The target is dynein light chain roadblock from Diacronema lutheri.

Target sequence: MSTEIEETVKRLTSFKGVKGLFVINQDGIPIRYTFEPELVTHYAALVHQLVNQTRAIVRELDSTDDLVTLRVRSKNHELIIAPEKEYCMCVVHIPDVTHD

Starting antibody heavy (HC) and light (LC) variable domains, each numbered sequentially: VH: EVQLVQSGAEVKKPGESLKISCKGSGYTSTNYFIGWVRQMPGKGLEWMGFIYLLIGLTNYAPSFQGQVTISADKSISTAYLQWSSLKASDTAMYYCARHDFSDDTSALDSWGQGTLVTVSS VL: DIQMTQSPSSLSASVGDRVTITCRASQSISSWLAWYQQKPGKAPKLLIYAASKLQSGVPSRFSGSGSGTDFTLTISSLQPEDFATYYCQQSDALPFTFGQGTKVEIK

All structures and effects described here are computed predictions of the interface, not measurements.

## Candidate 1

HC Ser29Asp/Leu54Val/Leu57Ser ranks lower than the starting design. Originally, HC Leu54 rests against target Glu84 and Met89, HC Leu57 against target Ile80 and His93, and HC Ser29 has no stable partner. The variant cannot be placed reliably, so lost hydrophobic contact from shortening the leucines is only a plausible explanation.

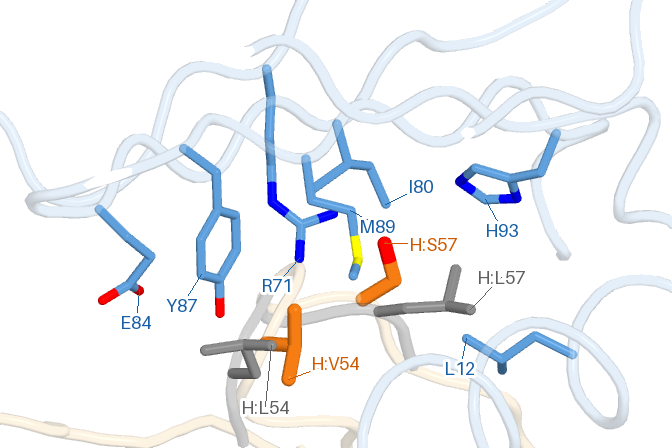
HC Leu54Val/Leu57Ser overlaid on the earlier pose near target Ile80, Glu84, Met89 and His93, with old side chains gray, new ones orange and target residues blue. These views use one predicted model apiece and draw its polar contacts as dashes; the description keeps to bonds found in a majority of the models.

## Candidate 2

HC Ser29Ala/Gly56Val with LC Ser91Gln is predicted to be damaging. In the starting design, the backbones of HC Gly56 and LC Ser91 hydrogen-bond to target Arg71 and Arg11, respectively. Larger side chains might disturb these bonds, but the new pose is too uncertain to tell.

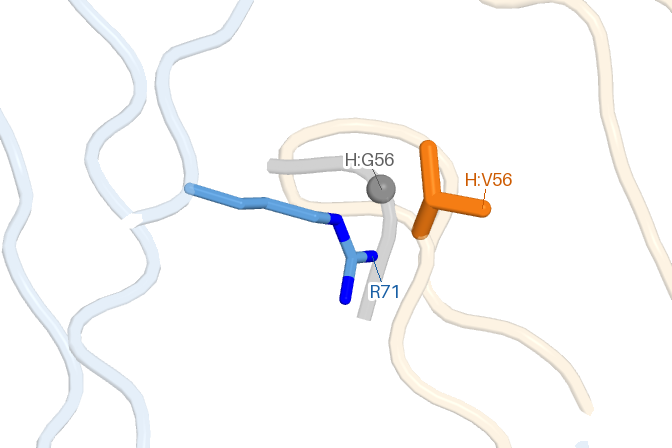
HC Gly56Val beside target Arg71.

## Candidate 3

HC Asn59Tyr, in CDR-H2, is predicted to be beneficial and gives a new running best. The asparagine has no steady contact, and the tyrosine only grazes target Thr98 and His99. The benefit may come from a shift in pose: HC Tyr52 reaches target Met89, HC Phe101 reaches target Thr8, and HC Ser106 hydrogen-bonds to target Arg11, although HC Leu54 and Ile55 lose some packing.

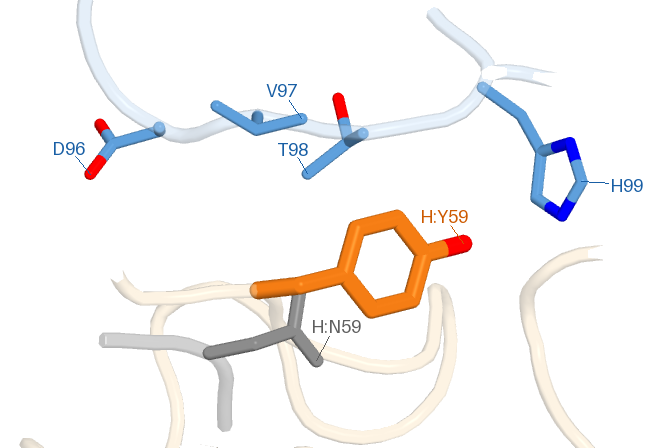
HC Asn59Tyr near target Thr98 and His99.

## Candidate 4

HC Leu54Gly/Ile55Thr with LC Ser91Arg ranks far lower. In the running best, HC Ile55 sits on target Ile80, Ala82 and Met89, a hydrophobic strand surface that HC Leu54 skims. The swaps remove nonpolar bulk there and put a positive charge near target Arg11. Either could hurt, but no dependable pose emerges.

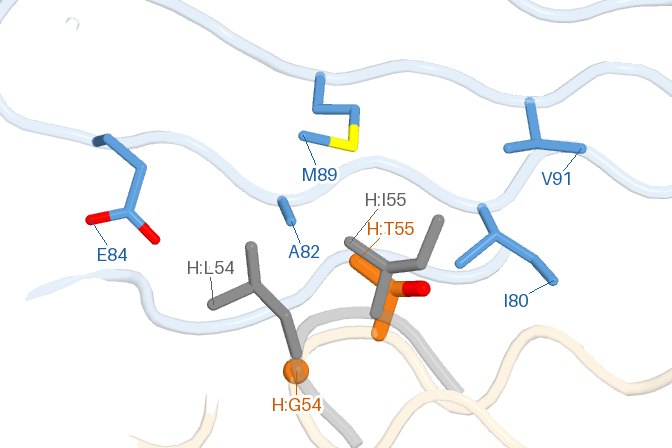
HC Leu54Gly/Ile55Thr overlaid on the earlier pose near target Ile80, Ala82 and Met89.

## Candidate 5

HC Phe33Ile/Tyr52Phe with LC Ser28Gln is predicted to be neutral, so the running best stands. HC Ile33 keeps target Thr8 but loses Leu12, HC Phe52 keeps both but loses Met89, and LC Gln28 drops a faint contact with target Lys16. HC Phe50 now covers target Leu12 and HC Leu54 regains Met89, perhaps compensating.

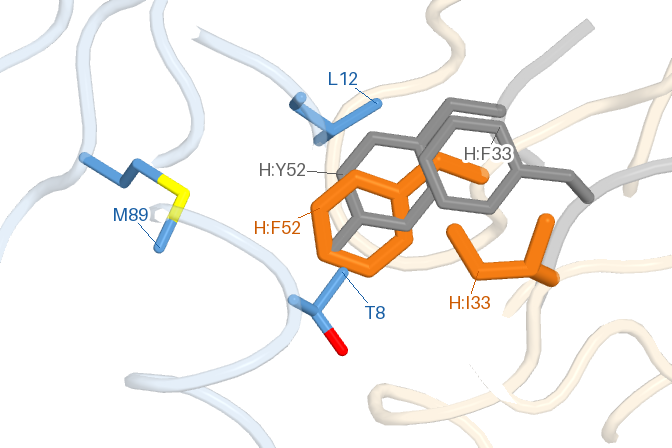
HC Phe33Ile/Tyr52Phe with target Thr8, Leu12 and Met89.

## Candidate 6

HC Tyr52His/Tyr59Asn/Phe101Leu is predicted to be advantageous and becomes the running best, undoing the earlier swap at HC 59. The pose shifts again. HC His52 retains target Thr8 and Leu12, and the restored HC Asn59 lies against target Phe15. In CDR-H3, HC Leu101 meets target Glu4 and Glu7, whereas the phenylalanine met Thr8, Arg11 and Phe15. HC Thr30 also gains hydrogen bonds to target Glu84, which may help.

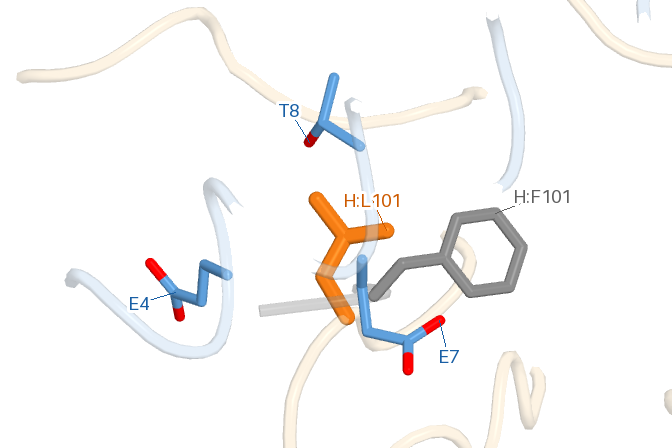
HC Phe101Leu near target Glu4, Glu7 and Thr8, with the old binder overlaid on the new pose.

## Candidate 7

HC Thr58Ser/Asp103His/Ser106Thr ranks higher and is carried forward. HC 58 and 103 still only brush target Phe15 and Thr3, respectively, while HC 106 trades a hydrogen bond to target Arg11 for packing against Glu7. Removing a negative charge near this acidic stretch of helix may help, though no swap is tested alone.

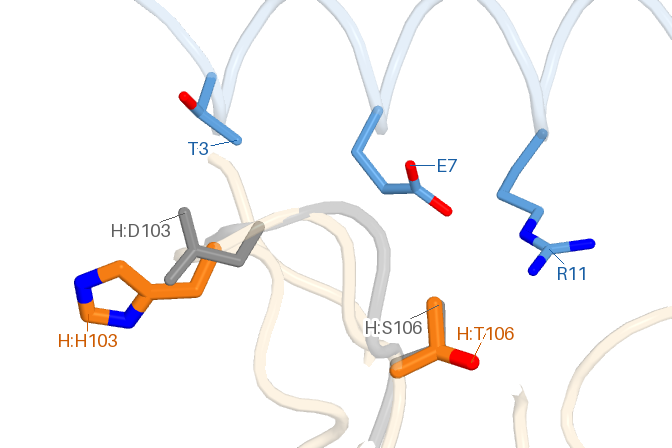
HC Asp103His/Ser106Thr with target Thr3, Glu7 and Arg11.

## Candidate 8

HC Ala107Pro is predicted to be tolerated, without displacing the running best. Neither residue has a lasting target contact, suggesting that this CDR-H3 position can accept proline's rigid backbone at little cost.

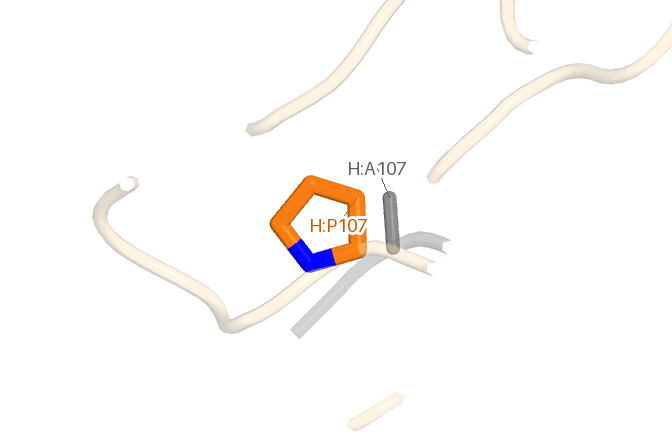
HC Ala107Pro, with no target residue close enough to draw.

## Candidate 9

HC Leu54Gly/Leu57Ile/Asn59His is predicted to be strongly deleterious. HC Ile57 keeps target Phe15, Ile80 and His93, and HC His59 keeps Phe15. Glycine, however, cannot replace the packing of HC Leu54 against target Ala82 and Met89. Since it also appears in candidate 4, it is the leading suspect, though never isolated.

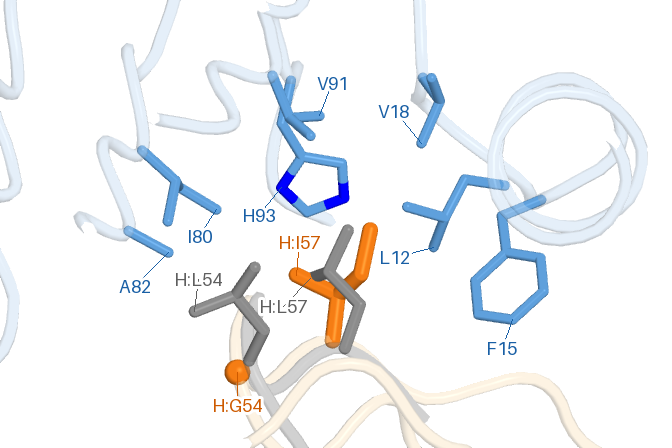
HC Leu54Gly/Leu57Ile near target Phe15, Ile80, Ala82 and His93.

## Candidate 10

On its own, HC Ser29Tyr in CDR-H1 ranks far lower. The serine lightly touches target Glu84 and Tyr87, while the tyrosine presses against both and Met89. Meanwhile, hydrogen bonds from the HC Thr30 backbone to target Glu84 and from HC Asn31 to target Thr8 disappear. The ring probably pushes its neighbors out of place, so added contact need not mean a better fit.

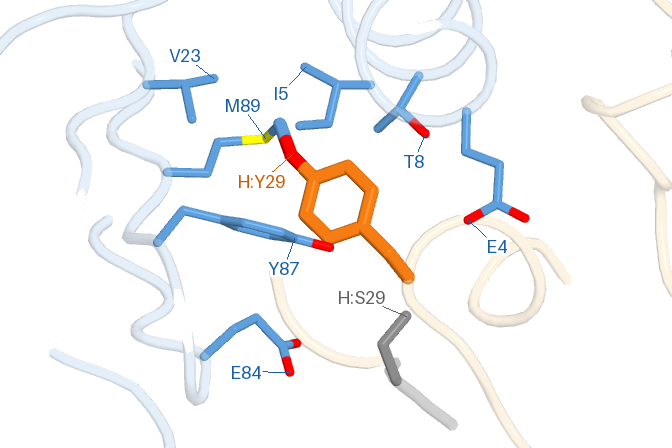
HC Ser29Tyr near target Glu84, Tyr87 and Met89, with the old binder overlaid on the new pose.

## Candidate 11

Reverting with HC Leu101Phe is predicted to be damaging. The ring adds target Thr8 and Arg11 to the leucine's Glu4 and Glu7, but HC Thr30 and Asn31 lose their hydrogen bonds to target Glu84 and Thr8. This single swap supports a role for leucine in candidate 6, perhaps by letting CDR-H1 seat properly.

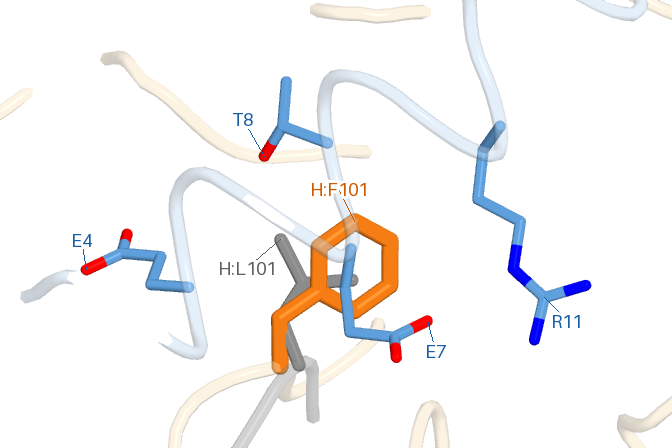
HC Leu101Phe with target Glu4, Glu7, Thr8 and Arg11.

## Candidate 12

HC Ser29Leu/Asn31Gln with LC Ser91Asp ranks lower. HC Leu29 leans on target Tyr87, the longer HC Gln31 loses the hydrogen bond to target Thr8, and HC Thr30 lets go of target Glu84. LC Asp91 preserves the backbone bond to target Arg11, so disturbance of CDR-H1 seems the likelier cause.

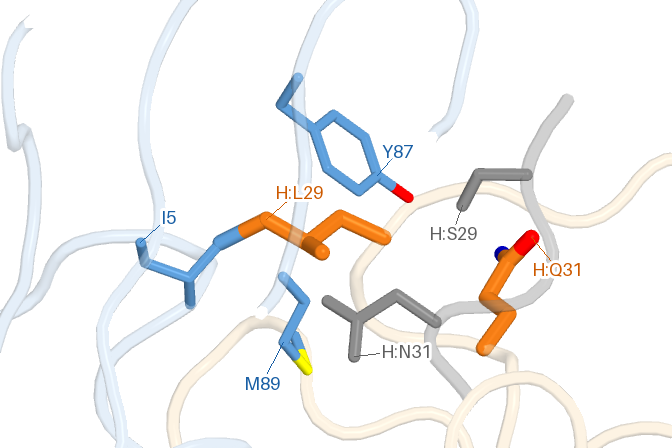
HC Ser29Leu/Asn31Gln near target Ile5, Tyr87 and Met89, with the old binder overlaid on the new pose.

## Candidate 13

HC Asn59Gln/Leu101Arg with LC Phe96Tyr is predicted to be deleterious. HC Gln59 keeps target Phe15, and HC Arg101 forms a salt bridge with target Glu4 but leaves Glu7. Target Arg11 loses its packing with LC 96 and its bonds to the LC Ser91 and Asp92 backbones, while gaining one to the HC Thr105 backbone. The salt bridge apparently cannot offset the losses.

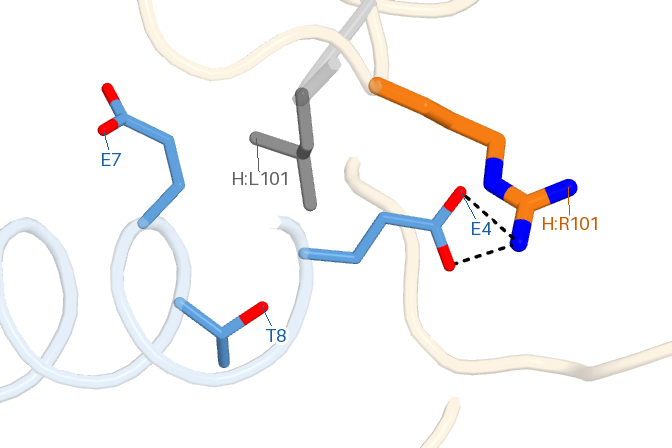
HC Leu101Arg with target Glu4, Glu7 and Thr8.

## Candidate 14

HC Asp100Gly/Thr105Ser with LC Phe96Tyr ranks higher, becoming the running best. Target Arg11 again loses those LC contacts, but now hydrogen-bonds to the backbones of HC Gly100 and Ser105, positions previously without steady contacts, and lies against HC Leu101. Glycine's flexibility may help CDR-H3 cradle the arginine. LC Phe96Tyr appears in both a lower- and a higher-ranked candidate, leaving its own effect unresolved.

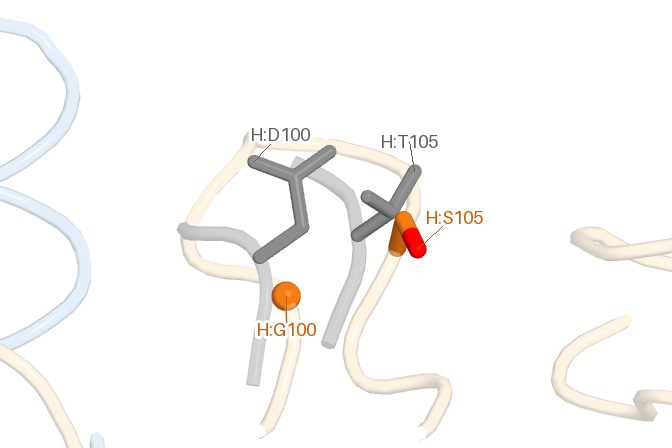
HC Asp100Gly/Thr105Ser, with no target residue close enough to draw.

## Candidate 15

HC Phe33Ser/Ile55Thr/Leu101Trp is predicted to be severely damaging. HC Ser33 gives up target Thr8, Arg11 and Leu12, while HC Thr55 keeps target Met89 and Val91 but loses Leu12 and Ile80. HC Trp101 moves from target Glu4 and Glu7 toward Thr8 and Leu12, and the CDR-H3 backbone bonds to target Arg11 vanish. Both the hydrophobic and polar losses probably contribute.

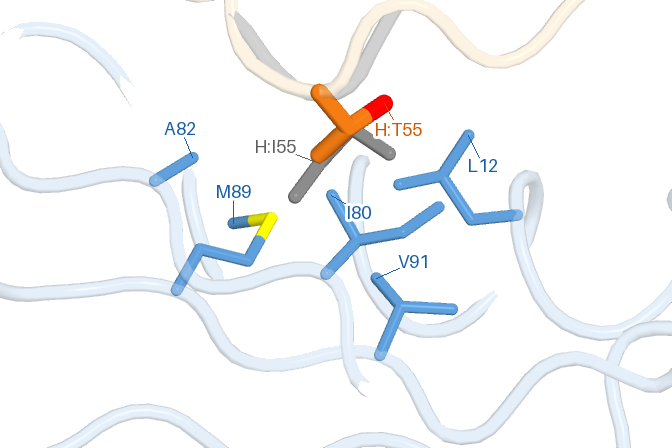
HC Ile55Thr with target Leu12, Ile80, Met89 and Val91.

## What the predictions favor

Candidate 14 is the overall best, ranking far above the start with a confidently predicted interface. It carries HC Tyr52His/Thr58Ser/Asp100Gly/Phe101Leu/Asp103His/Thr105Ser/Ser106Thr and LC Phe96Tyr.

Final sequence: VH: EVQLVQSGAEVKKPGESLKISCKGSGYTSTNYFIGWVRQMPGKGLEWMGFIHLLIGLSNYAPSFQGQVTISADKSISTAYLQWSSLKASDTAMYYCARHGLSHDSTALDSWGQGTLVTVSS VL: DIQMTQSPSSLSASVGDRVTITCRASQSISSWLAWYQQKPGKAPKLLIYAASKLQSGVPSRFSGSGSGTDFTLTISSLQPEDFATYYCQQSDALPYTFGQGTKVEIK

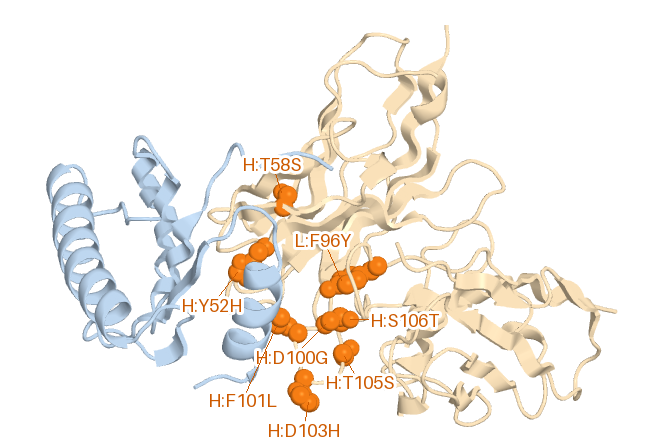
The final complex, with the target pale blue, the binder pale orange and side chains that differ from the start as orange spheres.

The predictions favor sizable aliphatic side chains at HC 54, 55 and 57, covering target Ile80, Ala82, Met89 and Val91. Along the target helix, HC Phe33 and His52 cover Thr8 and Leu12, though isoleucine and phenylalanine are tolerated there in an earlier pose. HC Phe50 and Asn59 meet target Phe15, and framework HC Lys74 and Ser75 meet target Val68.

For polar contacts, they favor HC Thr30 bonding to target Glu84, HC Asn31 to target Thr8, and backbone bonds from small residues at HC 100 and 105 to target Arg11. Leucine is the preferred residue tried at HC 101.

They disfavor bulk at HC 29, aromatic rings at HC 101, and combinations that put small or polar residues at HC 33, 54, 55 or 57. Extra packing that costs the CDR-H1 hydrogen bonds is predicted to be a poor trade.